An isoleucine on a β-strand lay at the heart of the binding site on this bacterial HicA family toxin, part of a toxin–antitoxin addiction module. It offered a branched, nonpolar surface to a 123-residue nanobody, with an arginine close by on the same strand and a proline in a neighbouring loop.

Target sequence: MTFWYHIGIINFMPRKIRQLIKDLEKAGFINRGGKGSHRNLIHPKGIAITISGKLGDDAKQYQEKEVQLKIKRSKK

Starting nanobody: QLQLQESGPGLVKPSETLSLTCTVSGGSVSNRDYVWSWIRQPPGKGLEWIGHIYHSGRANYNPSLENRVTISVDTSKNQFSLKLSSVTAADTAVYYCARIDLRSPSEEPFDYRGQGTLVTVSS

Backbone model:
């Protein structure tokens, strides 16, 4: 009961785009800029990701998943 | 033409501090358009990112190493350096210094890399 509610709360409180960028930078991704609100980040191991949205926007679920996967790859 | 050259001891004893310097010639470590990076390749393994430093002095480190690693810049000598404390045999690797161009559209992360220097951690 309480366990499911806490999982649901976590799922309902998405992180901001700026936090995704911070997570990427902490993992070694370098923000190389982009056009408009798009940001191209590259990891020294040759892994790339593009993040769109204003820094204050809520991240979409697909952005969270992609960031998690790319960070995991950068650690291998 | 830009050149990056790693220098430092090739042999370090366990528990001591590994210390390397990258000397930059044909360019400036203080140029805001570039990020200066340390990477390593343990024998038989892939590349591992250690950390990097911006012209401002802000550094980011691999979380697996961050409690043992420091990267710094000496603008007067046009160098940046790596210190890795409390080393073990797992830190034996070829160490490379490298440059990343913030303005490049290339998917290659480094536009210049040093030749690399082997550091062996052994009694």
């Amino acid at each position: 009961m309480t366990f499911w509610y806490h999982i649901g709360i976590i799922n309902f409180m998405p992180r901001k785009i700026r936090q995704l960028i911070k997570d990427l930078e902490k993992a070694g991704f370098i923000n190389r800029g982009g056009k408009g609100s798009h940001r191209n980040l590259i990891h020294p191991k040759g892994i790339a990701i593009t993040i769109s949205g204003k820094l204050g926007d809520d991240a979409k679920q697909y952005q969270e998943k992609e960031v998690q996967l790319k960070i995991k790859r950068s650690k291998k | 033409q830009l050149q990056l050259q790693e220098s430092g001891p090739g042999l370090v004893k366990p528990s001591e501090t590994l210390s390397l310097t990258c000397t930059v010639s044909g360019g400036s470590v203080s140029n805001r358009d570039y990020v200066w990076s340390w990477i390593r390749q343990p024998p038989g393994k892939g590349l591992e990112w250690i950390g990097h430093i911006y012209h401002s002095g802000r550094a980011n480190y691999n979380p697996s190493l961050e409690n043992r690693v420091t990267i710094s810049v000496d603008t007067s000598k046009n160098q940046f350096s790596l210190k890795l404390s409390s080393v073990t045999a797992a830190d034996t690797a070829v160490y490379y210094c490298a440059r990343i161009d913030l303005r490049s559209p290339s998917e290659e992360p480094f536009d210049y890399r040093g030749q690399g220097t082997l550091v062996t951690v052994s009694s």

All structures and effects described here came from computation, not from experiment. Numbering runs sequentially along each chain and follows no antibody scheme.

In the starting complex, binder residues V35, H52 and I100 gathered around target I30, while W49, P109 and F110 covered target P44. Binder S104 and S106 made backbone hydrogen bonds to target R32, and binder E66 formed a salt bridge with target K26. Each mutant was built on and compared with the template, meaning the best design up to that point.

## Mutant 1: I100W

I100, in CDR3, rested against target I30 and was replaced by tryptophan. As long as I100W was included, the binder was predicted to underperform the template. No reliable bound arrangement emerged, perhaps because the indole was too large for the space beside I30.

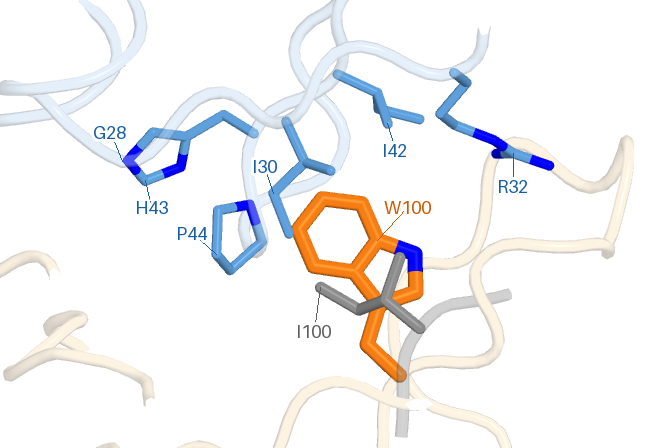
I100W near target I30, R32, I42 and P44, with the old side chain gray, the new one orange and target residues blue. Throughout, dashed lines are the polar contacts of just the one model drawn; the text goes by what most predictions agree on, which may be fewer bonds.

## Mutant 2: H52W

Tryptophan replaced H52 of CDR2, which lay against target G28 and I30. It seemed that H52W left the predicted affinity lower. The mutant could not be placed with confidence. Glycine lets a partner approach the backbone closely, and a larger ring may have prevented that approach.

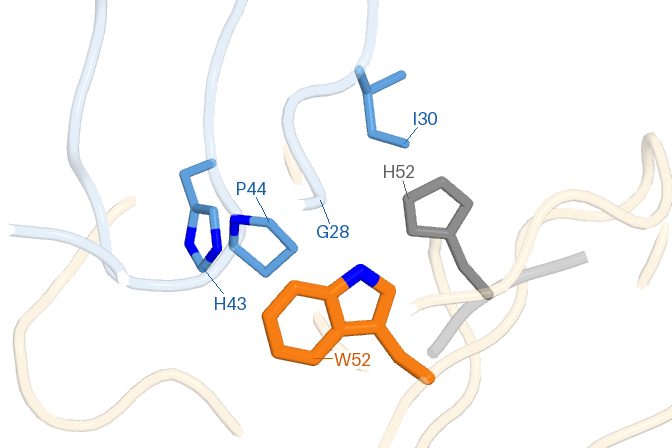
H52W beside target G28, I30, H43 and P44.

## Mutant 3: Y54A

Y54, also in CDR2, only grazed target I30 and was cut back to alanine. In the models, the Y54A mutant looked like a worse binder than the template. Its position on the target was uncertain. So light a contact hardly explains the result, although the ring may have supported neighbouring binder side chains.

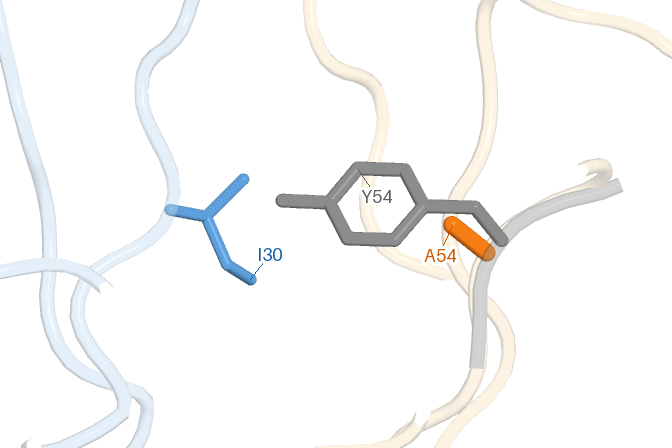
Y54A beside target I30.

## Mutant 4: S37N+L102D

S37 of CDR1 brushed target P44, and L102 of CDR3 skimmed target I30, N31 and R32. The computed consequence of S37N+L102D was weakened binding. No convincing complex was obtained. A carboxylate beside the nonpolar I30 could have been costly to desolvate, but crowding by the asparagine was also possible.

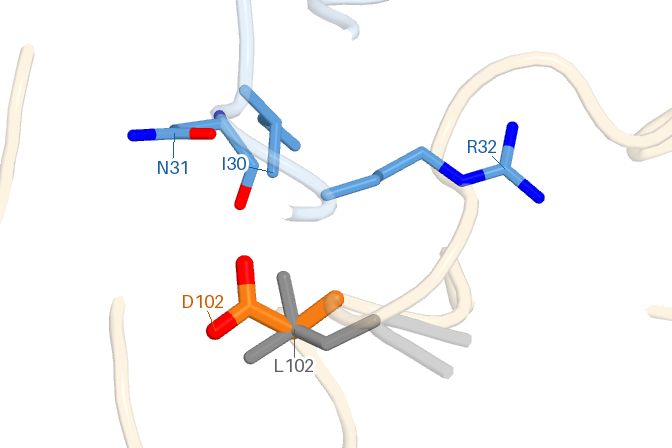
L102D near target I30, N31 and R32, with the mutant superimposed on the template's pose.

## Mutant 5: D101N+E107D

In CDR3, D101 lightly touched target R32, and E107 just reached target I42. The D101N+E107D mutant was predicted to associate more readily than the template, and it became the new template.

N101 remained at the edge of target R32, while the shorter D107 brushed target G46 and A48 as well as I42. The loop may have settled more comfortably, but these faint contacts gave no firm explanation, and neither substitution was tested alone.

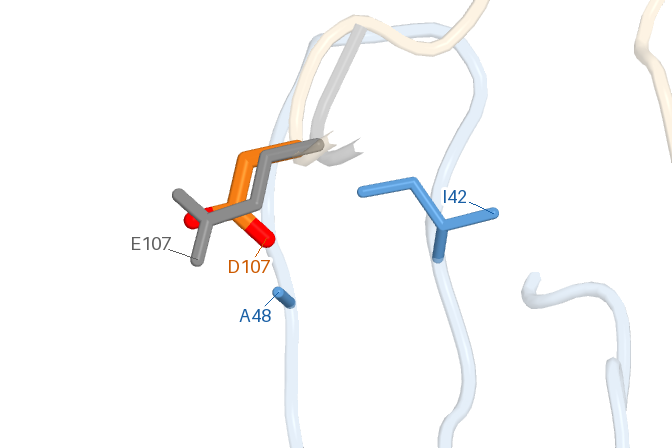
E107D beside target I42 and A48.

## Mutant 6: L102E+S104D

Acids replaced L102, which skimmed the target strand from I30 to R32, and S104, whose backbone bonded to target R32. With L102E+S104D present, the binder was expected to fall far short of the template.

No dependable pose was found. A nearby arginine might seem to invite acidic partners, but a salt bridge needs suitable geometry to repay the loss of water. These carboxylates may instead have disturbed the loop's fit along the strand.

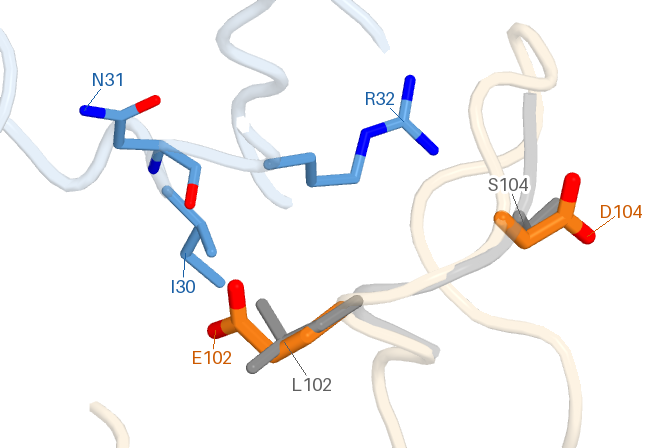
L102E+S104D near target I30, N31 and R32, with the mutant superimposed on the template's pose.

## Mutant 7: P105H

P105, between the hydrogen-bonding serines of CDR3, made glancing contact with target R32 and was changed to histidine. P105H appeared to leave the modelled affinity higher, and it was carried forward.

H105 still grazed R32 and now also reached target N40. The imidazole may have suited this polar patch, or removing the proline ring may have let the backbone relax.

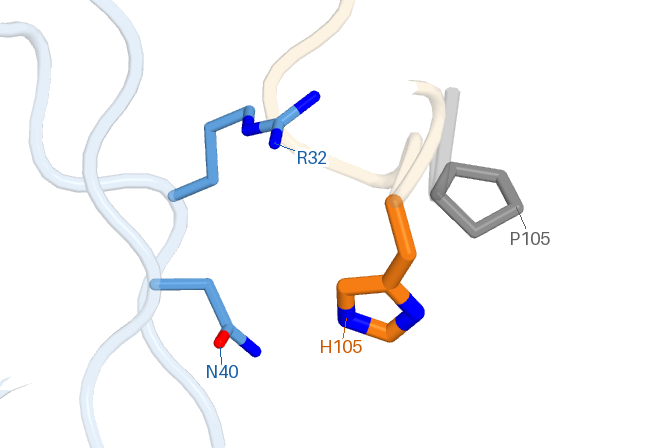
P105H beside target R32 and N40.

## Mutant 8: S104E+F110M

S104 held target R32 through its backbone, and F110, later in CDR3, lay against target P44. The S104E+F110M mutant looked like a poorer binder than the template in the predictions.

E104 kept the backbone hydrogen bond, but M110 scarcely reached P44. Elsewhere, binder L47 gained packing and a backbone hydrogen bond with target K45, and binder I100 met target P44. Aromatic rings pair well with proline, so losing phenylalanine was a plausible cause, although the glutamate may have contributed.

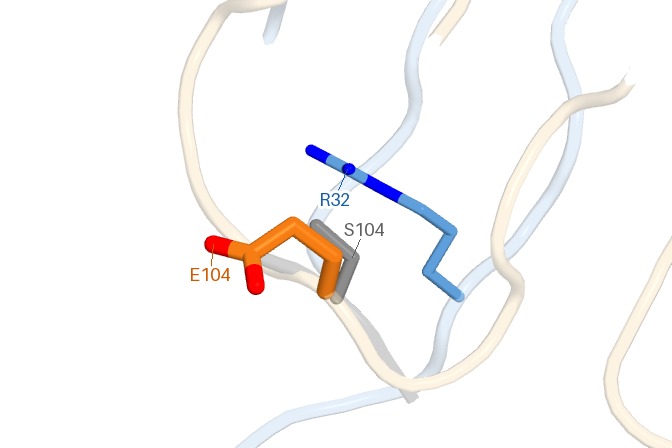
S104E beside target R32.

## Mutant 9: I100T

I100, still resting on target I30, was exchanged for threonine, which is also β-branched but smaller and more polar. The predicted consequence of I100T was strengthened binding, and the substitution joined the template.

T100 maintained the contact with I30. Binder H105 gained a hydrogen bond to target N40, while binder N60 lost one to the backbone of target E25. Taken with the tryptophan result, this suggested a tight space in which a compact side chain let CDR3 seat better.

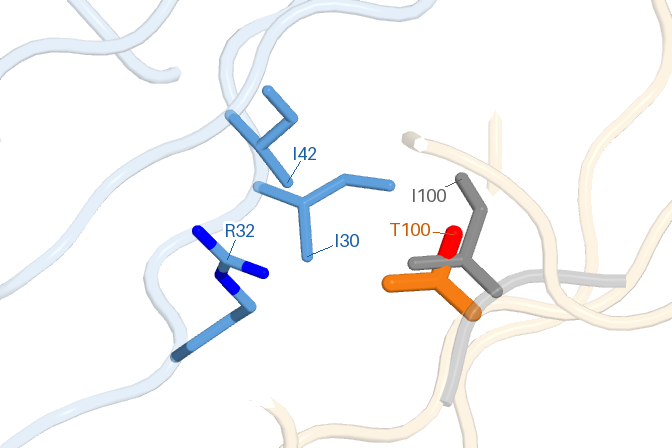
I100T among target I30, R32 and I42.

## Mutant 10: L102R

L102, which by now lay firmly against target R32, was replaced by arginine. The L102R mutant was computed to associate less readily than the template.

R102 hydrogen-bonded to the backbone of target N31, and binder Y54 and N60 engaged target E25, but the bond from binder H105 to target N40 disappeared. Trading a nonpolar contact with R32 for a like charge beside it probably outweighed the additions.

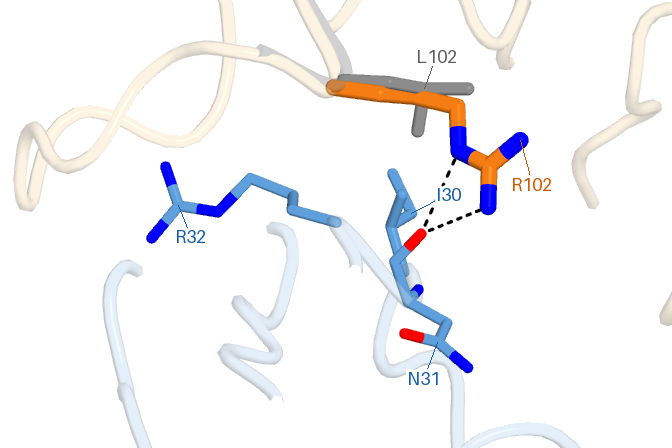
L102R beside target I30, N31 and R32.

## Mutant 11: P109N

P109 of CDR3 nestled against target P44 and G46 and was changed to asparagine. As long as it carried P109N, the binder was predicted to underperform the template by a wide margin.

The nanobody adopted a different pose, with N109 against target I10 and M13. Proline had probably supplied both a nonpolar surface and a restrained backbone, and a flexible, polar residue could replace neither.

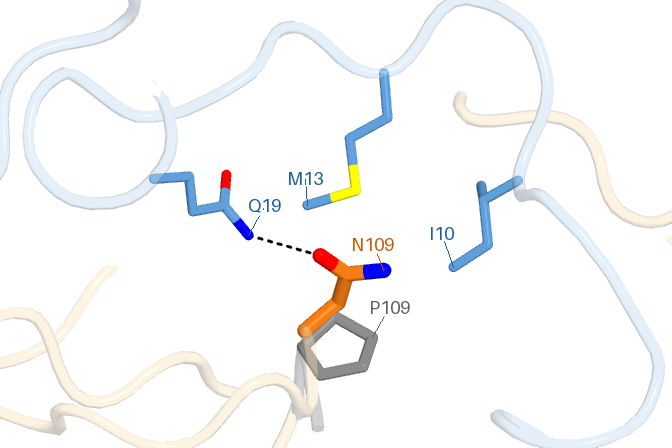
P109N near target I10, M13 and Q19, with the template superimposed on the mutant's pose.

## Mutant 12: H105E+P109N

The same substitution at P109, the partner of target P44 and G46, was paired with glutamate at H105, which bonded to target N40. It seemed that H105E+P109N left the computed affinity far lower.

The pose again changed. E105 formed a salt bridge with target R18 and a backbone hydrogen bond to target K22, while N109 met target I7, I10 and M13. Losing the proline had sufficed for a large decline, so the glutamate's role remained unclear.

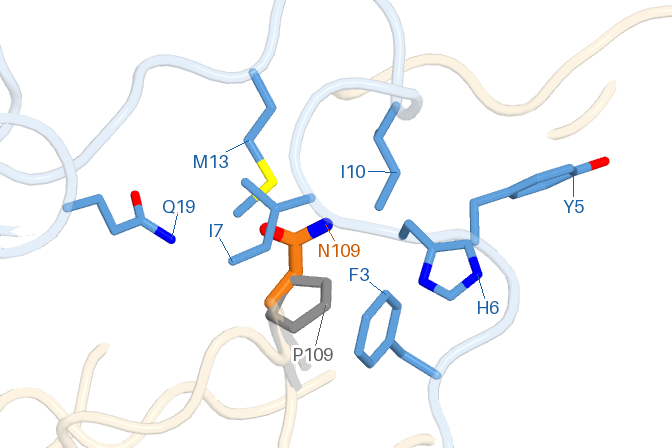
P109N near target residues including I7, I10 and M13, with the template superimposed on the mutant's pose.

## Mutant 13: S106W+F110V

S106 made a backbone hydrogen bond to target R32, and F110 covered target P44. As modelled, the S106W+F110V mutant looked like a much worse binder than the template.

W106 found no lasting partner, V110 lay against target I42, and binder P109 lost its hold on target P44. Binder L47 and W49 gained contacts with target K45 and H43, respectively. Disruption at both R32 and P44 probably explained the size of the decline, though the substitutions' shares could not be separated.

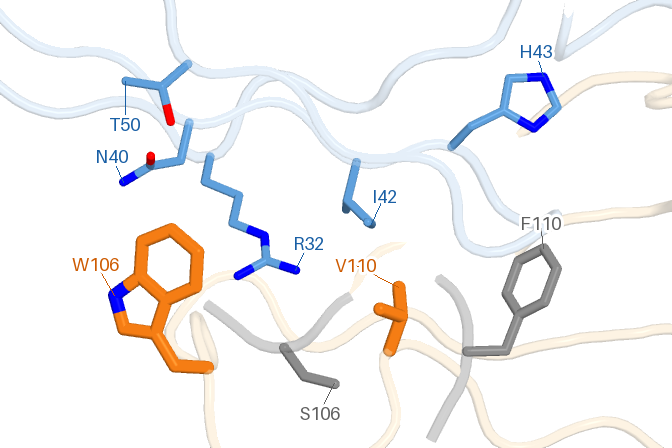
S106W+F110V near target R32, N40, I42 and H43, with the template superimposed on the mutant's pose.

## Mutant 14: L102I

L102, lying against target R32, was exchanged for its isomer isoleucine. The expected consequence of L102I was preserved binding, and the template was left unchanged.

I102 kept the contact with R32, suggesting that nonpolar character mattered more here than branching. Binder W49 met target K26. As with L102R, binder Y54 and N60 engaged target E25 and the bond to target N40 was lost, which pointed to the arginine itself as that earlier mutant's liability.

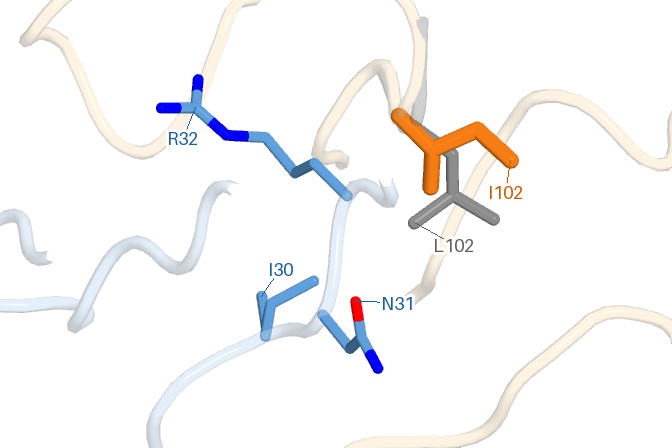
L102I beside target I30, N31 and R32.

## Mutant 15: H105K+E108Y

H105 hydrogen-bonded to target N40, whereas E108 of CDR3 had no consistent target contact. The H105K+E108Y mutant was predicted to associate about as readily as the template and was not carried forward.

Both new residues only brushed target R32. Either the bond to N40 was worth little, or the new side chains offset its loss.

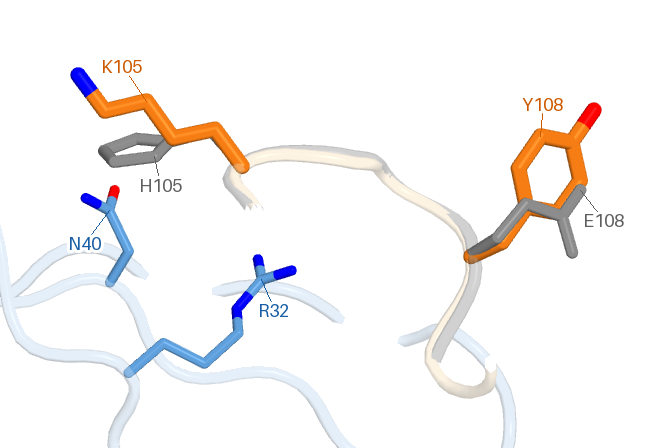
H105K+E108Y near target R32 and N40.

## Mutant 16: Y54F+T100Y

Y54 lightly touched target E25, I30 and N31, and T100 sat against I30. With Y54F+T100Y included, the binder was expected to perform far below the template.

Its placement could not be established. Tyrosine at position 100 may have crowded the interface, as suspected for tryptophan, although removing the Y54 hydroxyl could also have mattered.

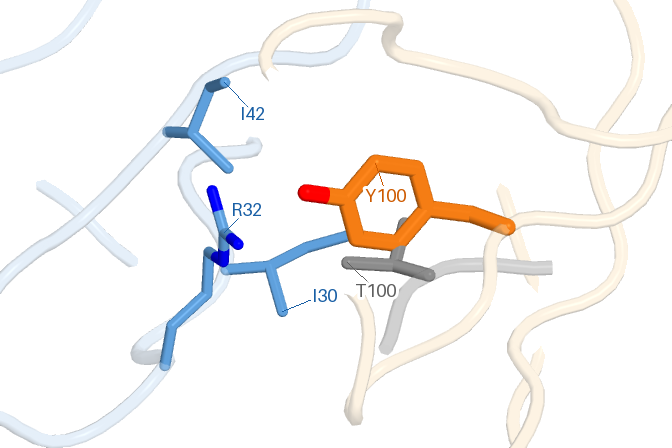
T100Y among target I30, R32 and I42.

## Mutant 17: N101E+S104E

Glutamates replaced N101, which grazed target R32, and S104, whose backbone bonded to it. N101E+S104E appeared to leave the predicted affinity much lower.

The nanobody took up another pose, in which E101 had no stable contact and E104 just reached target R18. Since E104 had kept the bond to R32 in mutant 8, the charge at position 101, or the accumulated acidity of the loop, may have driven the move.

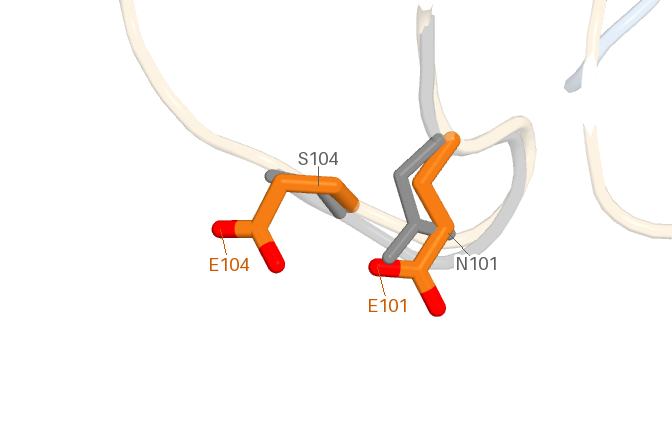
N101E+S104E, with the template superimposed on the mutant's pose and no target residues drawn.

## What the predictions favored

The best design carried D101N+E107D, P105H and I100T. It was predicted to bind far better than the starting nanobody, with moderate confidence in the modelled interface.

Final nanobody: QLQLQESGPGLVKPSETLSLTCTVSGGSVSNRDYVWSWIRQPPGKGLEWIGHIYHSGRANYNPSLENRVTISVDTSKNQFSLKLSSVTAADTAVYYCARTNLRSHSDEPFDYRGQGTLVTVSS

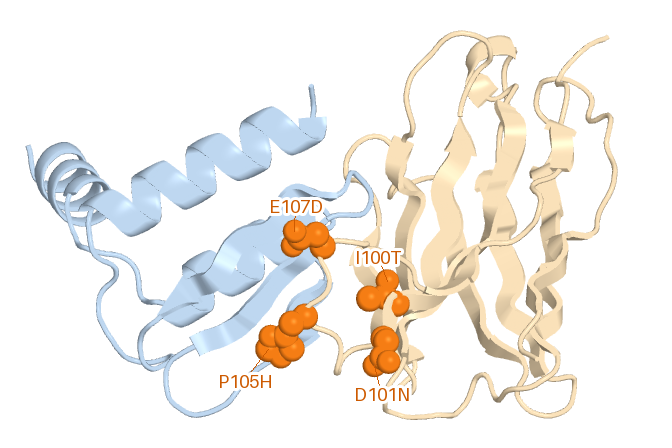
The final complex, with the target pale blue, the binder pale orange and side chains that differ from the start as orange spheres.

The predictions favored a close, uncrowded fit around target I30, provided by binder V35, H52 and a compact residue at position 100, where threonine was the best of those tried. Tyrosine was preferred to alanine at nearby position 54. Around target P44, the favored binder presented the rings of W49, P109 and F110, with the clearest evidence for the proline. Target R32 was best met by leucine or isoleucine at binder position 102 and by the backbones of S104 and S106. Histidine was preferred to proline between those serines, although its bond to target N40 appeared dispensable.

The changes to avoid, by the same predictions, were bulky aromatics at binder positions 52 and 100, arginine at 102, and loss of P109. Combinations that replaced F110 or introduced acids at 101, 102 or 104 also fared poorly. Despite the positive charge of target R32, the models favored nonpolar packing and backbone hydrogen bonds around it over added negative charge.